# Side-chain changes in a minibinder against a DjlA N-terminal domain protein

The target is the co-chaperone DjlA N-terminal domain-containing protein from Bacteroidota.

Target sequence: MDKHHIFKNYESFILFLLIHVGSSDYSLKGSEIEVILSKMEDYFPDIDDMDQLRSKFVSLKDEYEELSDSDINHIIYHNYLHYKNDRINANRILNDLQEVIMADGFIHDMETKTIEAIKKLLNIRETDL

Starting binder sequence: MDKEEFDGLSPENKKDLLPLMIFNSLVFMSFHYNLKVYLEKLIPKLKKEGSKEAKKAIKEAKKGIKEAKKAYKEYEQMKKEAEEELAQ

Modelled complex:
């Protein structure tokens, strides 16, 4: 995947964003992975098989890990602008991001600042609607 | 996204992206800080091993620490610039 990539559906973009947030501790933790897999059951209801969900997660995580920081930012900004008018998902995105951040059971100082930034993003979208 | 690409966006899209830019900078600051800490903890373990391979790995770890510190400062600056722009 390259910096111009647009995900075919909103749910795949959100999965990429969850992986991005979960990586803030350098690498994804087992507790974060389990939260993400739980969200994937909701996002991809046609996938009944946990082995298929795990395979989809691993494939996207491996693509994410091969990207530079600059390419990750570019993908996130372009997909956000592409999907920002998909109204049904604004509050769901922010709740899901917060849940992944909190999966360690503790808030780190950097994770608290990340939560504050997410809240600002929510407020701007709510003001625009 | 580079400065030329950002400057070409509509005012609405620029306004929408600033909080996301702050968010992404914070995620990358945290990533690079934690990578630095991991590498700093790895070095004493490699010194105890003492092999030729361990000495080479220490050199790579020290280089990685330098790069992580640089990346952290770059994202911190990007965060501050986006915060200033958002405050206008």

All structures and effects described here are inferred from computed models of the complex, and none is measured.

## Variant 1: D16M

Asp16, in the binder's second helix, forms a salt bridge with target Lys84. Replacing it with methionine is predicted to be severely damaging. The model finds no reliable placement for this binder, so its contacts are unknown, but losing the charge pair is a plausible cause.

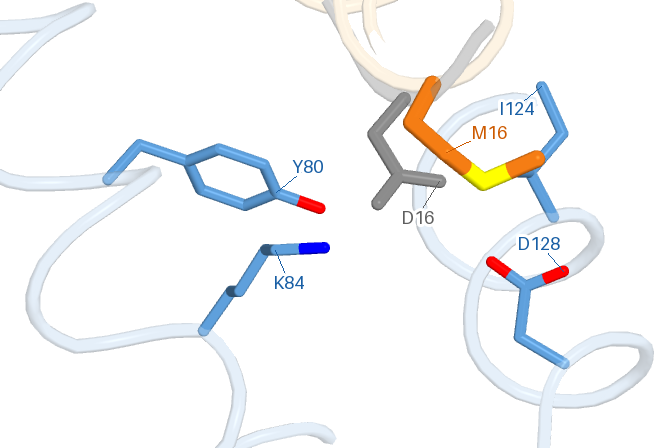
D16M overlaid on the parent pose near target Tyr80 and Lys84, with the old side chain gray, the new one orange and target residues blue. Each close-up shows one of several predicted models, with close polar atoms joined by dashes; the description keeps to bonds found in a majority of the models.

## Variant 2: N34Y

Farther along helix 2, Asn34 hydrogen-bonds to the backbone of target Ser24 and touches Asp25. With tyrosine here, predicted binding is far weaker. No dependable pose emerges. The large ring probably cannot fit where the short amide meets the target's main chain.

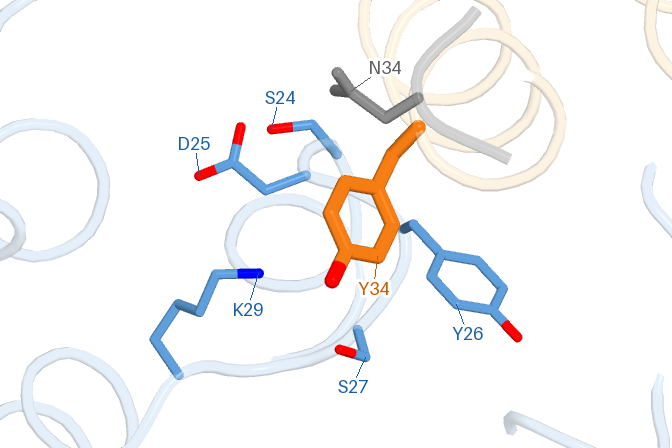
N34Y overlaid on the parent pose near target Ser24, Asp25 and Tyr26.

## Variant 3: L35K

Leu35 of helix 2, which rests against Tyr26 in a target loop, becomes lysine. Computed binding goes up, and L35K enters the parent sequence. Lys35 still meets Tyr26, while binder Asn34 gains a hydrogen bond to the backbone of target Gly105. Lysine may suit the site because its hydrocarbon stem can cover the ring while its charge stays in water.

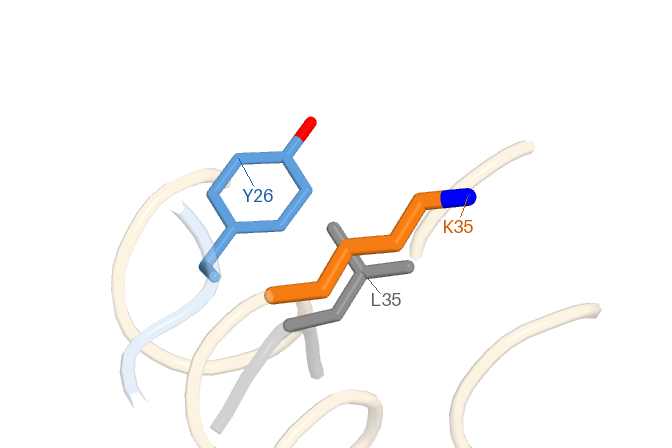
L35K beside target Tyr26.

## Variant 4: Y75H

In the binder's third helix, Tyr75 touches and hydrogen-bonds to target Asp69. The change to histidine is predicted to be advantageous and is carried forward. His75 keeps both interactions. Elsewhere, binder Val27 reaches target Val21, binder Ser30 bonds to the backbone of target Ile107, and binder Lys79 is no longer near the like charge of target Lys113. The smaller ring may let the binder settle more comfortably.

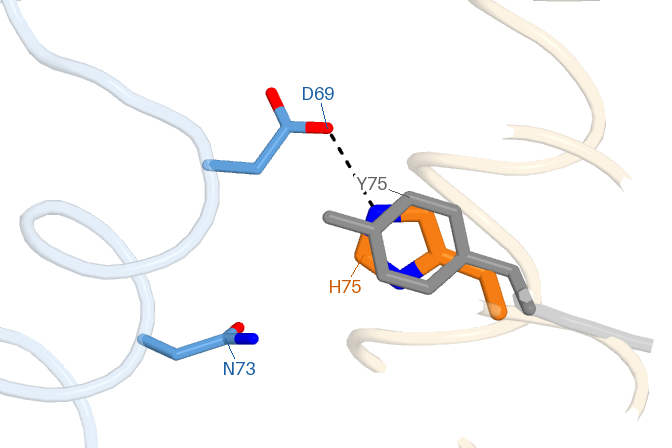
Y75H with target Asp69 and Asn73.

## Variant 5: P19L

Pro19 lies within helix 2, against target Lys120 and Leu121. The leucine variant is a better predicted binder and becomes the parent sequence. Leu19 keeps both neighbours, binder Glu12 gains a salt bridge to target Lys84, and binder Asp16 now touches and hydrogen-bonds to target Tyr80. Proline lacks the amide hydrogen used in helical bonding, so leucine probably regularizes the helix and helps position nearby side chains.

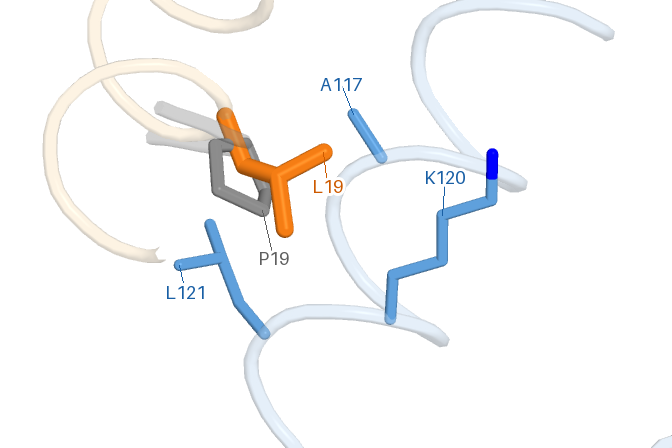
P19L with target Ala117, Lys120 and Leu121.

## Variant 6: N24L

Midway along helix 2, Asn24 hydrogen-bonds to target His20 and Asn73 and touches Ile76. Leucine, similar in size but nonpolar, is predicted to impair binding greatly. It only grazes target Leu17 and Ile76, the binder shifts, and binder Asp16 loses target Tyr80 and Leu121. The amide's hydrogen bonds appear to hold the helix in register.

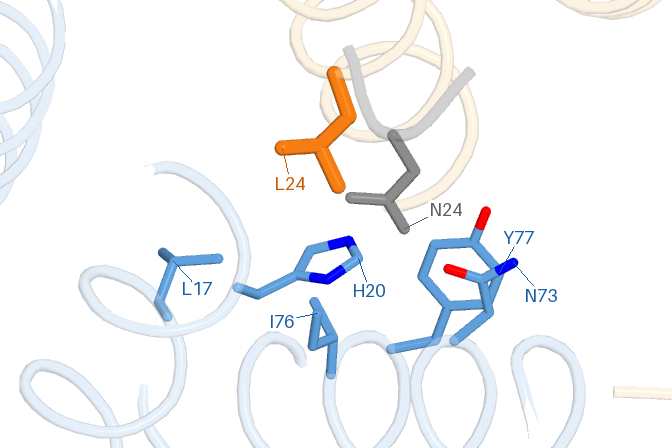
N24L among target Leu17, His20, Asn73 and Ile76.

## Variant 7: F31S

Phe31 of helix 2 contacts target Ser23 and Tyr26 and shares a backbone hydrogen bond with Ser24. Serine is predicted to be tolerated, though it is not kept. Ser31 gives up Tyr26 but retains the backbone bond, touches Ser24 and bonds to the Ser23 backbone. These polar contacts may offset the missing ring.

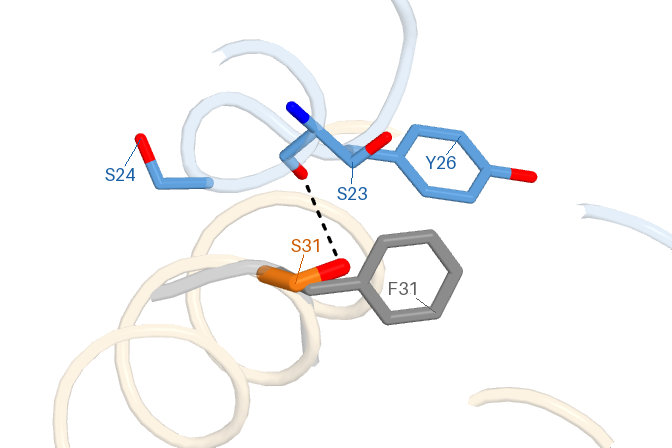
F31S with target Ser23, Ser24 and Tyr26.

## Variant 8: M21S

Met21, on helix 2, leans on target Tyr77. Shortening it to serine leaves computed binding about the same, and the parent sequence stands. Ser21 scarcely reaches the ring, which suggests that the methionine contact contributes little.

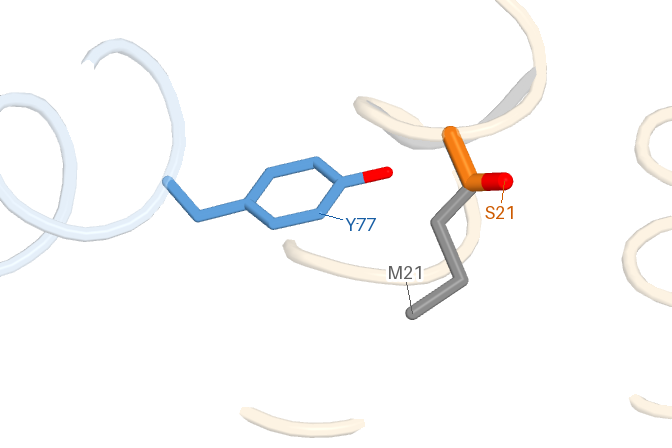
M21S beside target Tyr77.

## Variant 9: S30Q

Ser30 of helix 2 touches target Ser24 and hydrogen-bonds to its backbone. Glutamine makes no clear difference to predicted binding and is not adopted. It still touches Ser24 and extends to target Phe106, Ile107 and Met110, bonding to the Ile107 backbone instead. The cost of ordering a longer side chain may cancel the added contact.

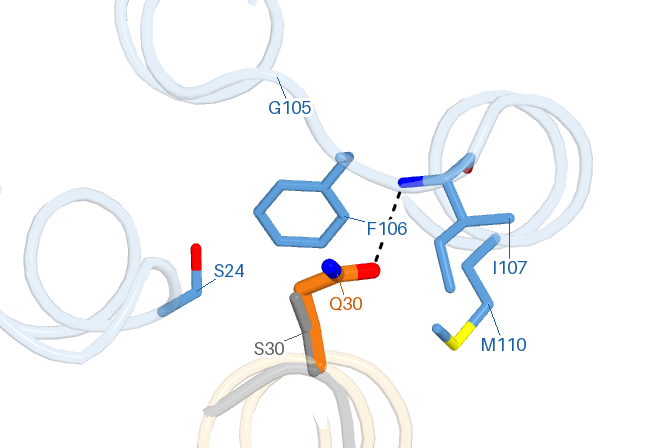
S30Q with target Ser24, Phe106, Ile107 and Met110.

## Variant 10: L26F

Leu26, in helix 2, sits against target Lys113 and Thr114. Phenylalanine is predicted to be tolerated without benefit, so leucine stays. The ring keeps both contacts and adds target Met110. This site seems to have room for extra bulk without rewarding it.

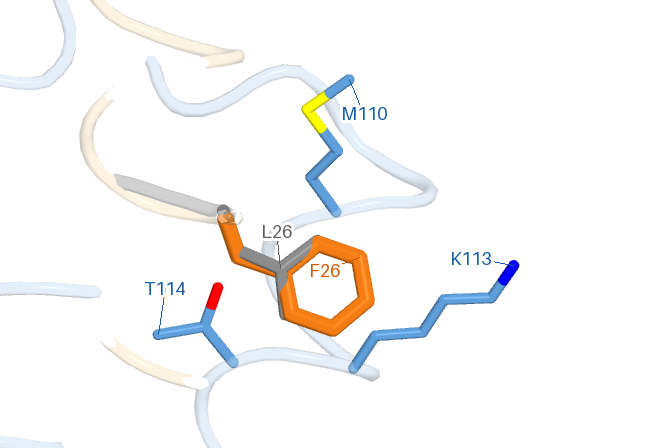
L26F with target Met110, Lys113 and Thr114.

## Variant 11: F28Y

Phe28 of helix 2 nestles among target His20, Asp69 and Ile72, and tyrosine adds a hydroxyl to its ring. Computed binding goes down. Tyr28 hydrogen-bonds to target Asn73 and the Asp69 backbone but leaves Ile72, while binder Asn24 and Val27 lose target Ile76 and Val21, respectively. Accommodating the hydroxyl apparently costs more in packing than its bonds return.

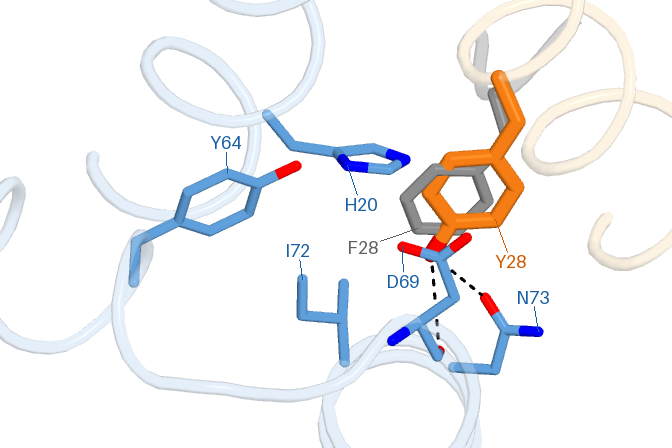
F28Y among target His20, Asp69, Ile72 and Asn73.

## Variant 12: F28K

Binder Phe28, still against target His20, Asp69 and Ile72 in the parent sequence, now becomes lysine. The result is a poorer predicted binder. Lys28 forms a salt bridge with Asp69 and a hydrogen bond to target Tyr64, but loses His20 and Ile72. Here too, polar partners seem an inadequate substitute for the fit of a nonpolar ring.

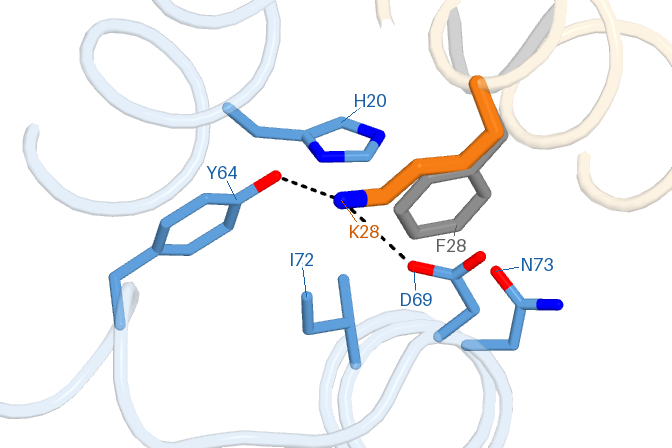
F28K among target His20, Tyr64, Asp69 and Ile72.

## Variant 13: L20H

Leu20 of helix 2 occupies a hydrophobic patch formed by target Tyr77, Tyr80 and Leu121. Histidine is predicted to be damaging. It touches target Ile76 and Tyr77 only, and binder Asn13 and Asp16 lose their hydrogen bonds to target Lys84 and Tyr80, respectively. A flat, polar ring probably fills the patch poorly and loosens this end of the helix.

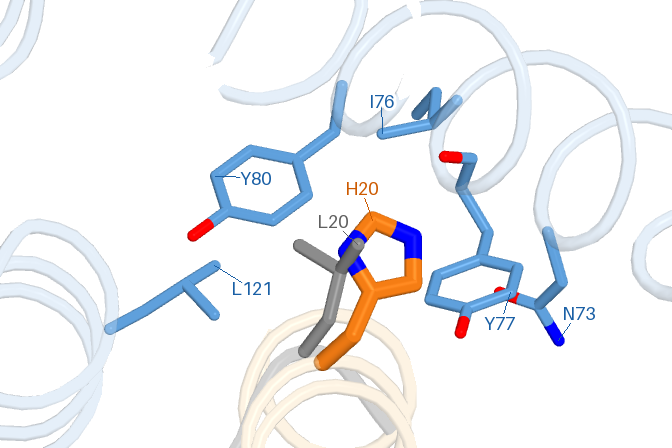
L20H with target Ile76, Tyr77, Tyr80 and Leu121.

## Variant 14: F28E

Glutamate replaces binder Phe28, the ring lying against target His20, Asp69 and Ile72. Predicted binding is weaker, and phenylalanine remains. Glu28 touches only Asp69, bringing two negative charges together. Repulsion may contribute, but all three replacements at this position lose Ile72, which points to lost nonpolar packing as the shared cause.

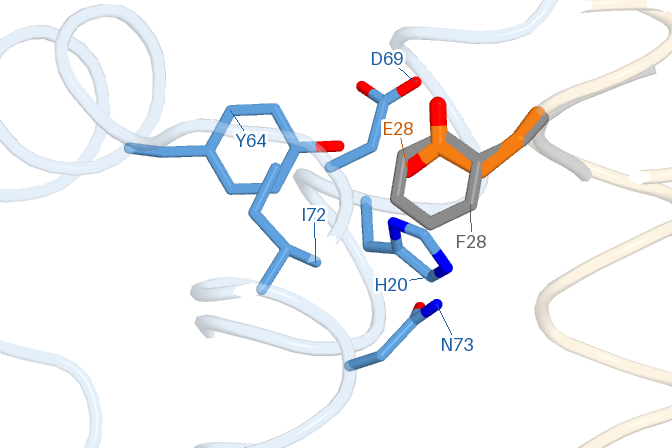
F28E among target His20, Asp69 and Ile72.

## Variant 15: M78Q

Met78, on helix 3, only brushes target Asn73. With glutamine, computed binding holds roughly level, and the change is not retained. Gln78 makes the same glancing contact, so this position probably matters little to recognition.

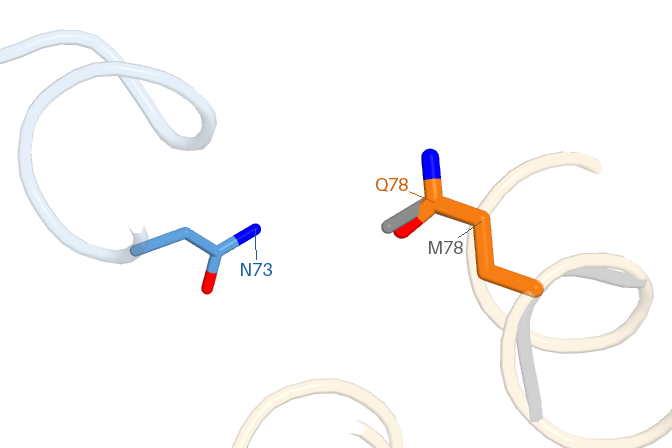
M78Q near target Asn73.

## Variant 16: S30N

Binder Ser30, bonded to the backbone of target Ser24, becomes asparagine. The variant is neither a better nor a poorer predicted binder, and serine stays. Asn30 bonds to the backbones of both target Ser24 and Ile107 and reaches Phe106. The contacts alone do not explain why this brings no gain.

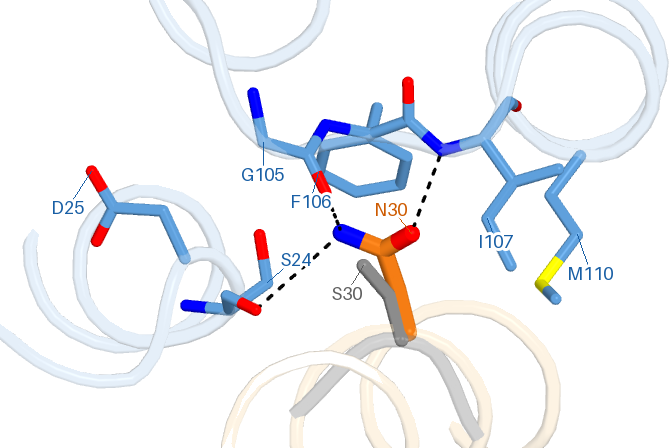
S30N with target Ser24, Phe106 and Ile107.

## The best design and what the target favors

The best design carries L35K, Y75H and P19L, and its predicted binding is far stronger than that of the starting sequence.

Final binder sequence: MDKEEFDGLSPENKKDLLLLMIFNSLVFMSFHYNKKVYLEKLIPKLKKEGSKEAKKAIKEAKKGIKEAKKAYKEHEQMKKEAEEELAQ

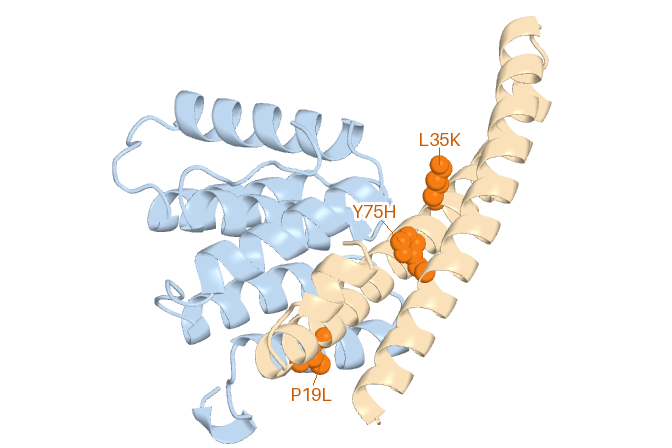
The final complex, with the target pale blue, the binder pale orange and the side chains of P19L, L35K and Y75H as orange spheres.

The predictions favor an interface carried by binder helix 2, with short polar side chains at specific points. Asp16 pairs with target Lys84, Asn24 bonds to target His20 and Asn73, and Asn34 meets the backbone of target Ser24. Between them, the models prefer nonpolar residues: Leu20 against target Tyr77, Tyr80 and Leu121, and Phe28 against target His20 and Ile72. They also favor leucine over proline at binder position 19, lysine at 35 beside target Tyr26, and histidine at 75 beside target Asp69.

Binder positions 21, 26, 30, 31 and 78 accept the changes tried, and extra contacts there bring no predicted gain. The changes to avoid are those that replace the polar anchors with hydrophobic or bulky residues, or that put polar or charged groups at binder positions 20 and 28, even when a new hydrogen bond or salt bridge can form.